Tuning a minibinder against a Bdellovibrio response regulator

The target is a response regulator from an unclassified Bdellovibrio, possibly just one domain of it.

Target sequence: MESTERPEPRSLAIHLIEDDDDHAGIVVRLLARAASSSSVERSKDGVEAIEYLEQKKQEEKRKLPDLILLDLKLPKKDGHEVLQYIKEDPILHSIPVVILSTSDAESDRTRAYELYANSYLVKPLELGSFKDLTDEIVRYWGIWNIPAAEKKQNGSNGINGAKPNGSVSESRP

Starting binder: PPLTPGERALERNLAMAVLYAAMRREYGDRLSPEVVAAFEETLAVYRREYIEGVREDKRRRAAAQ

Predicted starting complex, target first:
């Protein structure tokens, strides 16, 4: 297997669709830690998101996002409507969309699953850095890598040891 | 400050999303269906873990009040 190291380019165009400034800040900070992403353009609601994507479709070179990060709970136009718009569009449907949510996940998980249903199960990875994650994914795929035109042994403690919940203390001053 | 369970899970989910996007941009339709399915399943698993991490963050905040 020829090893062309950087499967992650440094200049990805990421479109973040998120109305909460604090959550968007967290996402941007974590992207900088995890992947050295090149640029993030943000829409604060579903109307802005669709207008942005329509504009990008019409640009001469059609510089579409490489990745869309979508929070389903959006003002003005529901994130599920945005997702449907992207998925049904003959140009945009090829862009990977990753659903983000800080709300109760039960309702969001069910609806997002129906729109992007994928019944495959992939093992969790326990890795300590992005490079380790990338190496593990490449190893997982080594048997099916098909670069048509061109021809190149899995992390950590202390995640959730603190207690939980069970006991409640409601009489605090 | 240390990342919360939800933030750690989100970081992993974002790293996978970026990797998938990079591979899709580099290879496009030349990725086999099996490779695409593996990415999408990994993302689905990581999203489930993110959802659970957010629930854990809420429990920890409630327990701290």
């Amino acid at each position: 297997m020829e090893s062309t190291e950087r499967p992650e380019p440094r200049s990805l165009a990421i479109h973040l669709i998120e109305d909460d400034d604090d959550h968007a800040g967290i996402v941007v900070r974590l992207l900088a830690r995890a992947a050295s992403s090149s640029s993030v353009e943000r829409s604060k609601d579903g109307v802005e998101a669709i207008e942005y994507l329509e504009q990008k479709k019409q640009e001469e070179k059609r510089k579409l996002p490489d990745l869309i990060l979508l929070d389903l709970k959006l003002p003005k136009k529901d994130g599920h409507e945005v997702l449907q718009y992207i998925k049904e569009d003959p140009i945009l449907h090829s862009i990977p969309v990753v659903i983000l949510s800080t709300s109760d996940a039960e309702s969001d998980r069910t609806r997002a699953y129906e729109l992007y249903a994928n019944s495959y199960l992939v093992k969790p990875l326990e890795l300590g850095s992005f490079k380790d994650l990338t190496d593990e994914i490449v190893r997982y795929w080594g048997i099916w890598n098909i670069p048509a035109a061109e021809k190149k042994q899995n992390g950590s403690n202390g995640i959730n040891g603190a207690k939980p919940n069970g006991s409640v203390s409601e009489s605090r001053p | 400050p240390p990342l919360t369970p939800g933030e750690r899970a989100l970081e992993r989910n974002l790293a996978m999303a970026v990797l998938y996007a990079a591979m899709r941009r580099e290879y496009g339709d030349r990725l086999s269906p099996e490779v695409v399915a593996a990415f999408e399943e990994t993302l689905a698993v990581y999203r489930r873990e993110y959802i659970e991490g957010v629930r854990e963050d809420k429990r920890r905040r409630a327990a701290a009040q």

All structures and binding effects here are computed predictions, not measurements.

1. Binder Ser32, in the loop between the two helices, makes no lasting target contact. Would Ser32Ile change binding relative to the starting design? Result: Yes, predicted binding is far weaker. No reliable complex emerges. Lost contacts cannot explain this, but a branched, greasy side chain may suit the turn poorly.

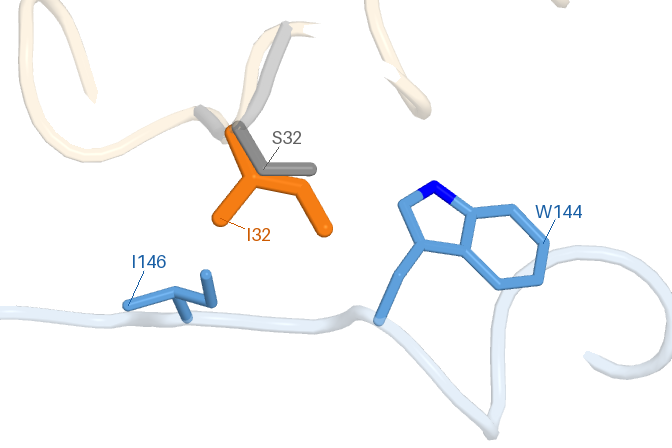
Ser32Ile near target Trp144 and Ile146, with the old side chain gray, the new one orange and target residues blue. The close-ups each come from a single predicted structure, whose polar contacts are dashed; the text goes by what most predictions agree on, which may be fewer bonds.

2. Ala21, on the binder's first helix, rests against target Asp66 and Leu67. Is binding preserved in the Ala21Leu mutant? Result: No, it is predicted to fall sharply. The binder finds no dependable placement, suggesting that a space suited to a methyl group cannot take leucine.

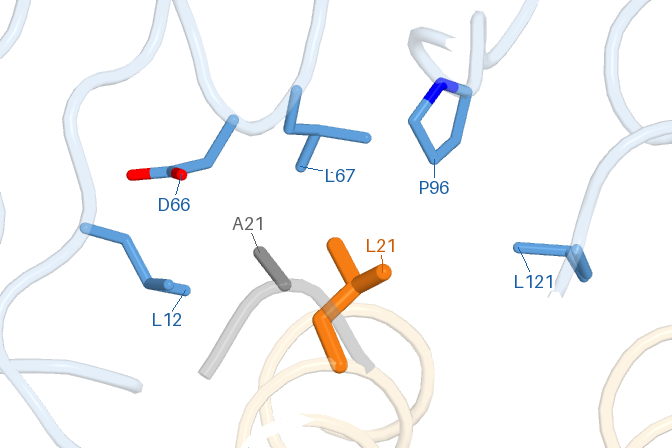
Ala21Leu with target Leu12, Asp66, Leu67 and Pro96.

3. Binder Ala22, on the first helix, touches target Leu12, while Ala63, on the second, has no regular partner. Does Ala22Pro with Ala63Lys weaken binding? Result: Yes, greatly, in the prediction. The bound arrangement becomes uncertain. Helix-breaking proline is the likelier culprit, though the swaps are not separated.

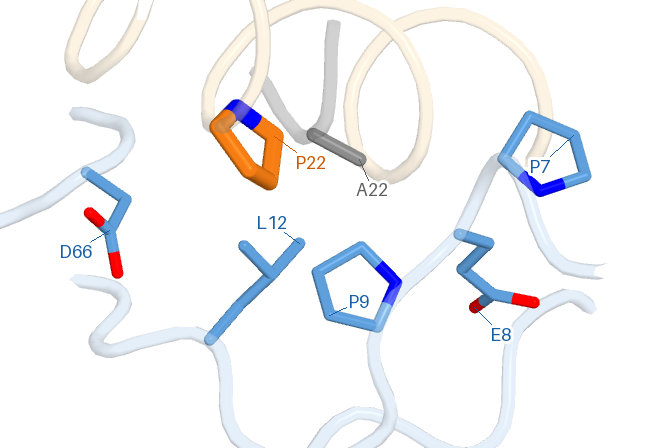
Ala22Pro with target Pro9, Leu12 and Asp66.

4. Ala44, on the binder's second helix, has no consistent target contact. Would Ala44Val bind any differently from the starting design? Result: Yes, more strongly by prediction, and this mutant becomes the current lead. Valine gains no steady partner either, so its own contacts leave the gain unexplained. The binder repositions, which hints at an indirect effect.

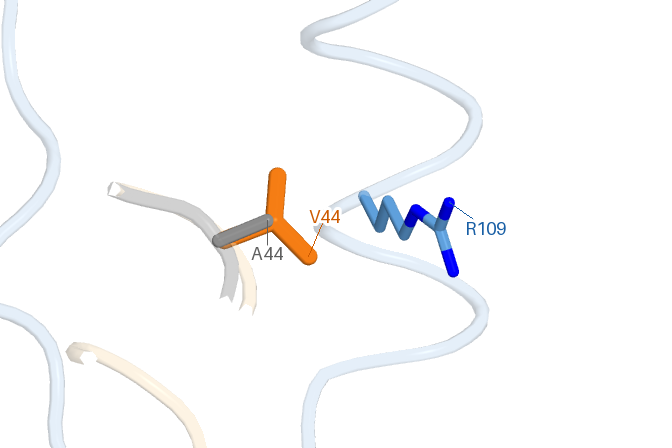
Ala44Val near target Arg109.

5. In the current lead, first-helix Arg25 hydrogen-bonds to the backbone of target Pro9 and Ser11, lies against Leu12 and forms a salt bridge with Asp66. Binder Leu43, on the second helix, grazes target Val98. Is binding preserved with Arg25Tyr and Leu43Tyr? Result: No, predicted binding is much reduced. No convincing complex forms. Losing arginine's polar network could be responsible, as could crowding at 43.

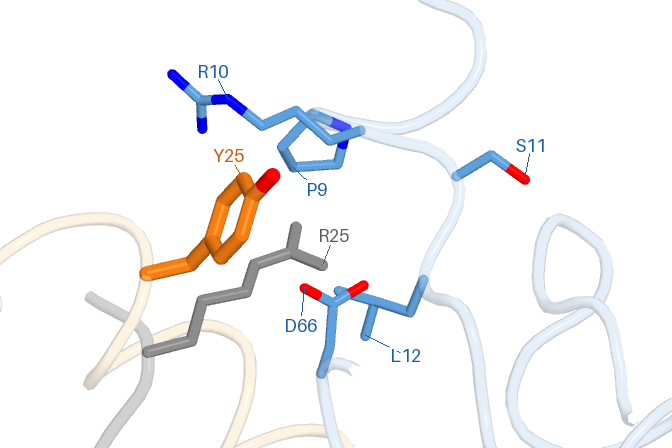
Arg25Tyr with target Pro9, Ser11, Leu12 and Asp66.

6. Pro1, at the binder's tip, does not engage the target. Does Pro1Glu weaken binding? Result: No, modelled binding looks unaffected, and the current lead stays. Glutamate also finds no partner, probably facing solvent. The binder moves, bringing its Leu19 against target Ile137 without evident benefit.

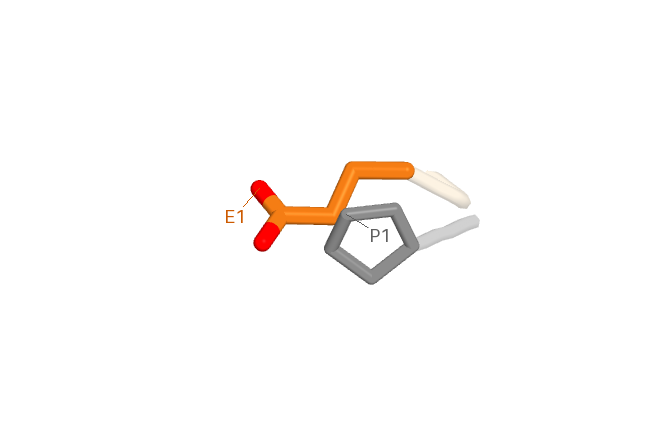
Pro1Glu, with no target residue close enough to draw.

7. Binder Arg25 holds target Asp66 and the nearby backbone, while Pro33, starting the second helix, brushes target Pro124. Would Arg25Tyr with Pro33Glu bind differently from the current lead? Result: Yes, far more weakly in the model. In the shifted complex, tyrosine leans on target Arg10 without the salt bridge or hydrogen bonds, and Glu33 has no steady contact. Two poor mutants now share Arg25Tyr, which implicates it without isolating it.

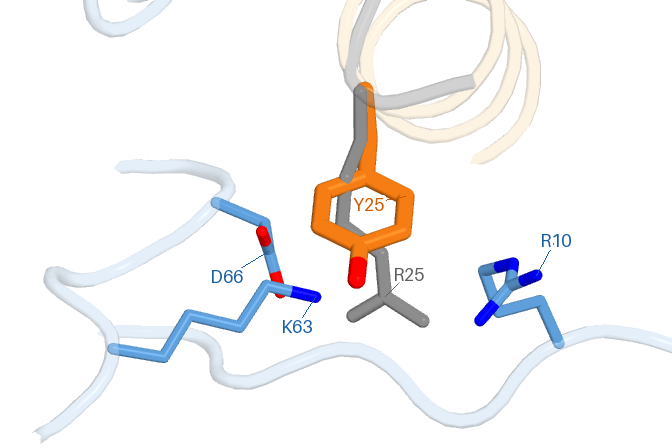
Arg25Tyr with target Arg10, Lys63 and Asp66.

8. Glu11, on the binder's first helix, touches target Leu30 and forms a salt bridge with Arg33. Is binding preserved in Glu11His? Result: Yes, it is predicted to be essentially preserved, and the current lead is retained. The binder resettles, with histidine touching both residues but forming no salt bridge. That charge pair therefore seems dispensable.

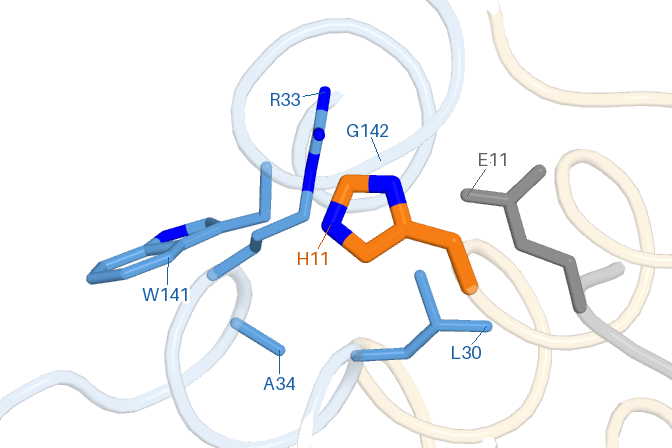
Glu11His with target Leu30, Arg33 and Ala34.

9. Binder Leu19, midway along the first helix, nestles against target Tyr140 and Trp141. Does Leu19Tyr weaken binding? Result: Yes, the predicted loss is large. The binder cannot be placed reliably. A rigid ring with a polar tip may fit this hydrophobic patch poorly.

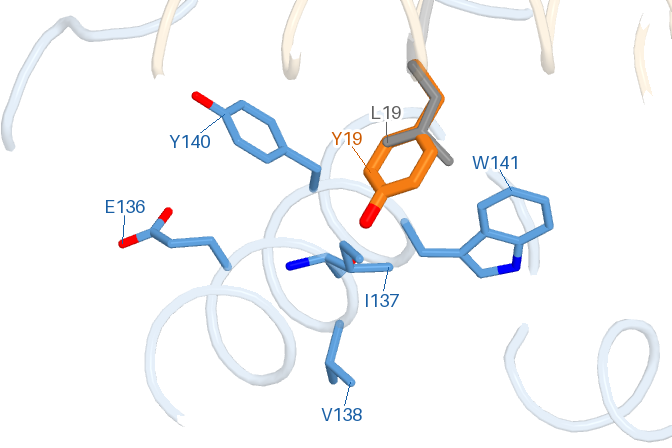
Leu19Tyr with target Ile137, Tyr140 and Trp141.

10. Binder Tyr27, late in the first helix, meets target Glu136, and Val44 has no regular partner. Would Tyr27Phe with Val44Asn alter binding? Result: Yes, it is expected to be far weaker. Neither new residue holds a contact, and as the binder shifts, its Tyr50 loses a hydrogen bond to target His23. Removing the helpful valine plausibly contributes, though the lost hydroxyl may too.

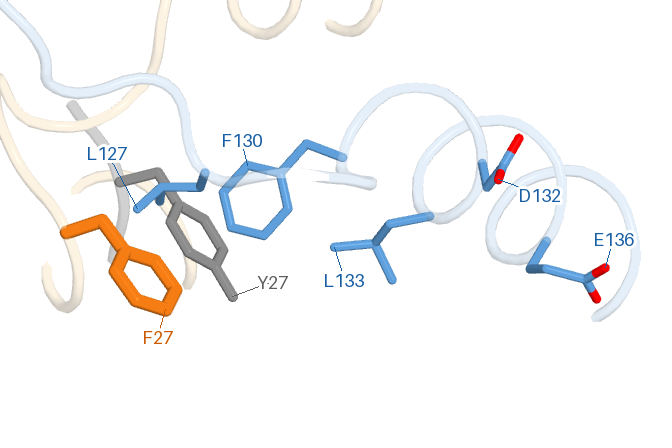
Tyr27Phe with target Phe130, Leu133 and Glu136.

11. Pro2, in the binder's opening loop, makes no sustained target contact. Is binding preserved in Pro2Leu? Result: No, computed binding is reduced. The binder moves, but leucine finds no partner. Contacts do not explain the loss; perhaps proline usefully stiffens this end.

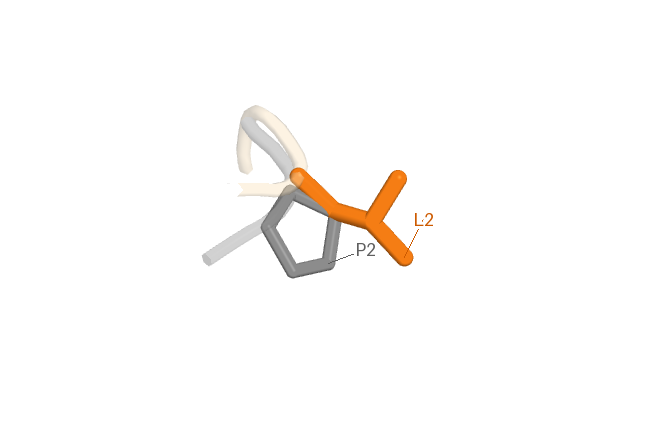
Pro2Leu, with no target residue near enough to show.

12. Arg55, on the binder's second helix, forms a salt bridge with target Asp104. Does Arg55Pro weaken binding? Result: Yes, severely, according to the prediction. No trustworthy complex results. Proline removes both the charge and a backbone hydrogen-bond donor, so a disrupted helix may compound the missing bridge.

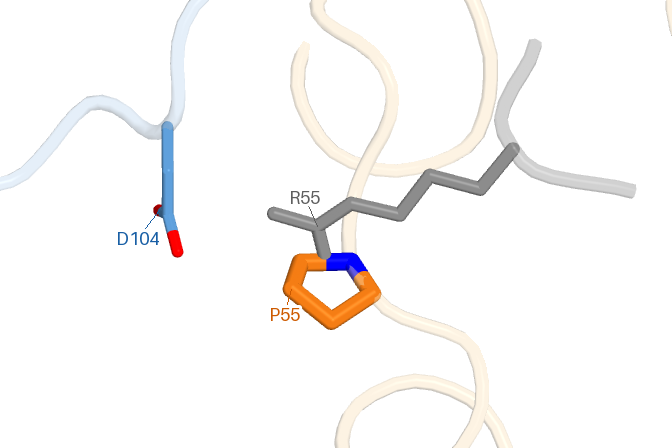
Arg55Pro with target Asp104.

13. Binder Leu19 lies against target Tyr140 and Trp141, and second-helix Val54 against target Thr102. Would Leu19Ile with Val54Ile bind differently from the current lead? Result: Yes, more weakly by prediction. Ile19 moves to target Leu133 and Ile137, Ile54 loses its contact, and binder Arg55 loses its bridge to target Asp104. Small shape changes apparently reseat the binder, though neither swap can be singled out.

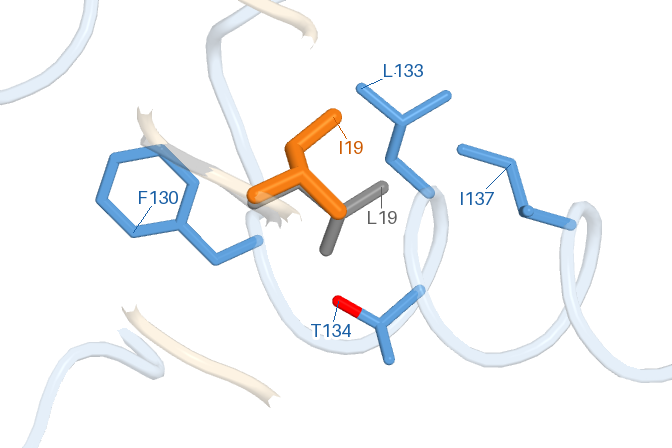
Leu19Ile with target Phe130, Leu133, Thr134 and Ile137.

14. Leu31, in the binder's connecting loop, skims target Leu125 and Leu133. Binder Arg47, on the second helix, touches target Ile99 and hydrogen-bonds to the Ser101 backbone. Is binding preserved with Leu31Asp and Arg47Leu? Result: No, the modelled drop is steep. The binding mode becomes uncertain. Either a charge beside leucines or the loss of a hydrogen-bonding side chain could account for it.

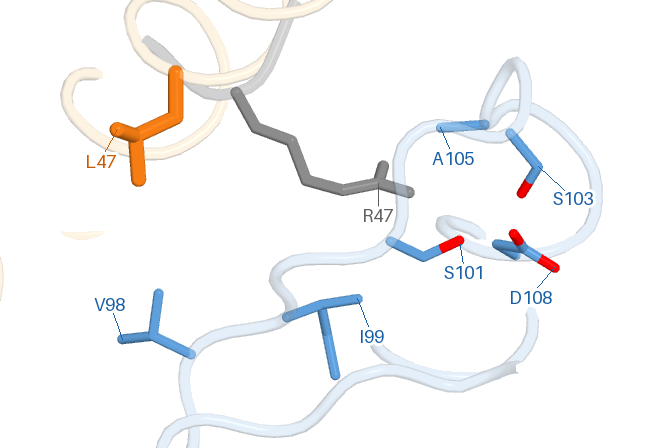
Arg47Leu with target Val98, Ile99 and Ser101.

15. Binder Arg25 links target Asp66, Leu12 and the Pro9 and Ser11 backbone. Does Arg25Ile alone weaken binding? Result: Yes, it is predicted to. The binder shifts, and isoleucine keeps only a simple contact with target Asp66. This single swap suggests that arginine's reach and polar bonds matter.

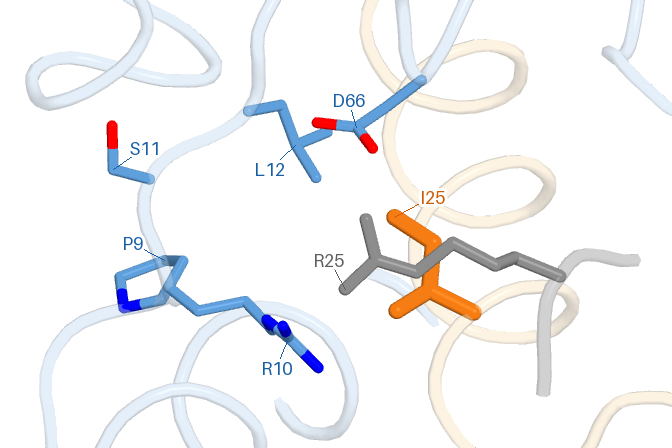
Arg25Ile with target Ser11, Leu12 and Asp66.

16. First-helix Arg24 hydrogen-bonds to the backbone of target Ser94 and rests on Pro96 and Tyr120, while binder Pro33 lightly contacts target Pro124. Would Arg24Glu with Pro33Gln change binding? Result: Yes, predicted binding is much weaker. No credible complex appears. Glutamate cannot donate arginine's hydrogen bond, but both poor mutants altered at 33 also lack its proline, so the cause remains open.

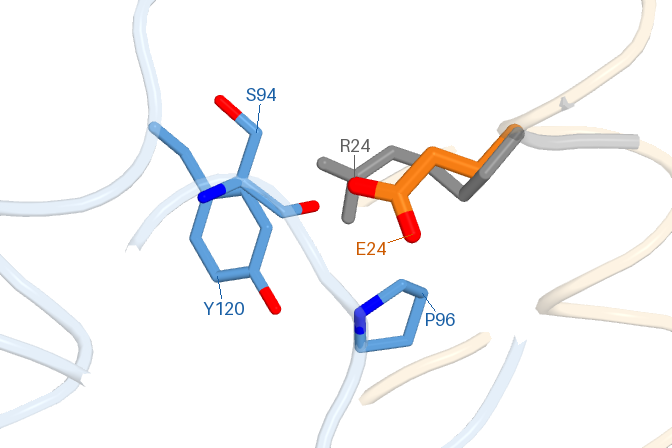
Arg24Glu with target Ser94, Pro96 and Tyr120.

17. Binder Arg25 combines nonpolar contact at target Leu12 with backbone hydrogen bonds and the Asp66 salt bridge. Is binding preserved in Arg25Met? Result: No, it is reduced in the model. Methionine touches target Arg10, Leu12 and Asp66, and the repositioned first helix adds contacts with target Ile137 and Trp141. Extra nonpolar contact seemingly cannot replace the polar bonds.

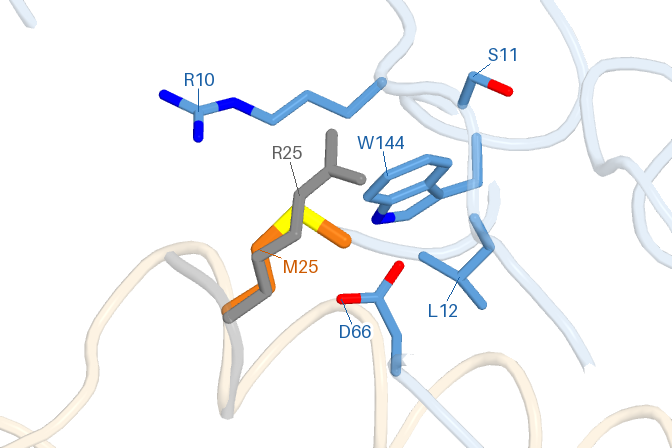
Arg25Met with target Arg10, Leu12 and Asp66.

18. Binder Leu14, on the first helix, fits among target Val27, Leu30, Leu31 and Leu69, while binder Arg55 pairs with target Asp104. Does Leu14Val with Arg55Gln weaken binding? Result: Yes, a decline is predicted. Valine reaches only target Leu30 and Leu31, glutamine just grazes Asp104, and the shift parts binder Val18 from target Leu12. An underfilled pocket and the lost bridge may both contribute.

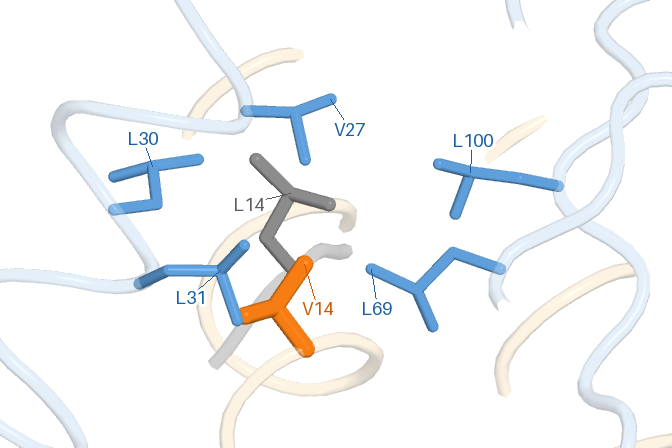
Leu14Val with target Val27, Leu30, Leu31 and Leu69.

19. Binder Pro1 has no target partner, and Asn13, on the first helix, only brushes target Val98. Would Pro1Ser with Asn13Tyr bind differently from the current lead? Result: Yes, more strongly by prediction, and this mutant takes over. The binder resettles with Tyr13 against target Val98 and hydrogen-bonded to the Ile99 backbone, while Ser1 stays unengaged. A ring with a hydroxyl suits a strand offering both greasy surface and backbone partners, so tyrosine probably drives the gain, though it is not tested alone.

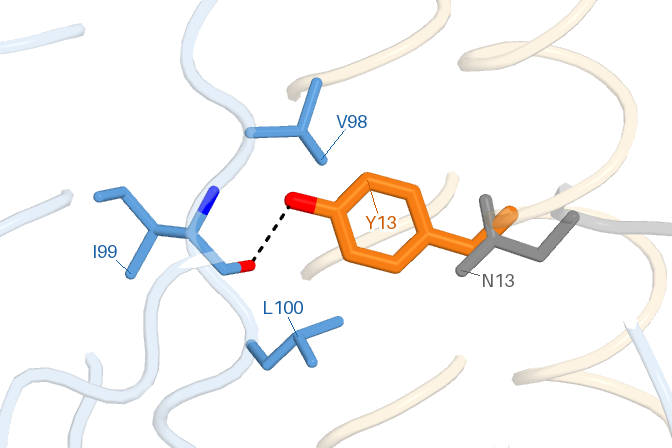
Asn13Tyr with target Val98, Ile99 and Leu100.

The best design carries Pro1Ser, Asn13Tyr and Ala44Val. Its modelled interface is confident, and it is predicted to bind far better than the starting binder.

Final binder: SPLTPGERALERYLAMAVLYAAMRREYGDRLSPEVVAAFEETLVVYRREYIEGVREDKRRRAAAQ

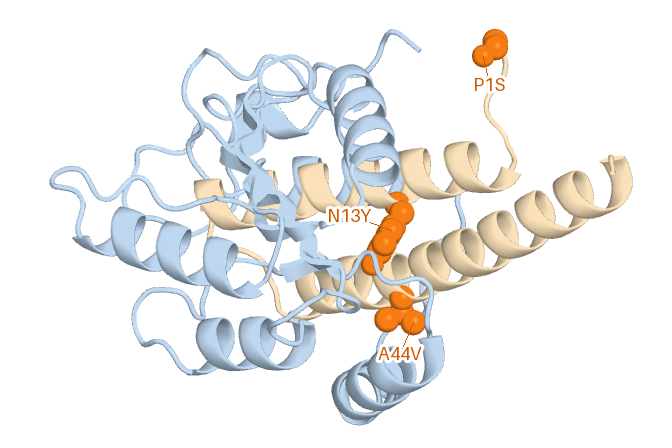
The final complex, with the target pale blue, the binder pale orange and the changed side chains as orange spheres.

The predictions favor a hydrophobic first-helix face bordered by polar anchors. Binder Leu14 fills the patch at target Val27, Leu30, Leu31 and Leu69, and Tyr13 covers target Val98 while bonding to the Ile99 backbone. Binder position 21, against target Leu67, favors a small side chain, and 19 does best as leucine. Arg25, which holds target Asp66 and the Ser11 backbone, outperforms every replacement tried, whereas Glu11's charge appears optional.

On the second helix, the models favor valine at 44, apparently indirectly. Binder Arg47 and Tyr50 bond to the target's Ser101 backbone and His23, respectively, and first-helix Arg24 bonds to the Ser94 backbone. All three look worth keeping, although none is tested alone. The predictions argue against proline within the helices, added bulk at 19 or 21, nonpolar replacements at 25, and greasy swaps at loop positions 2 and 32.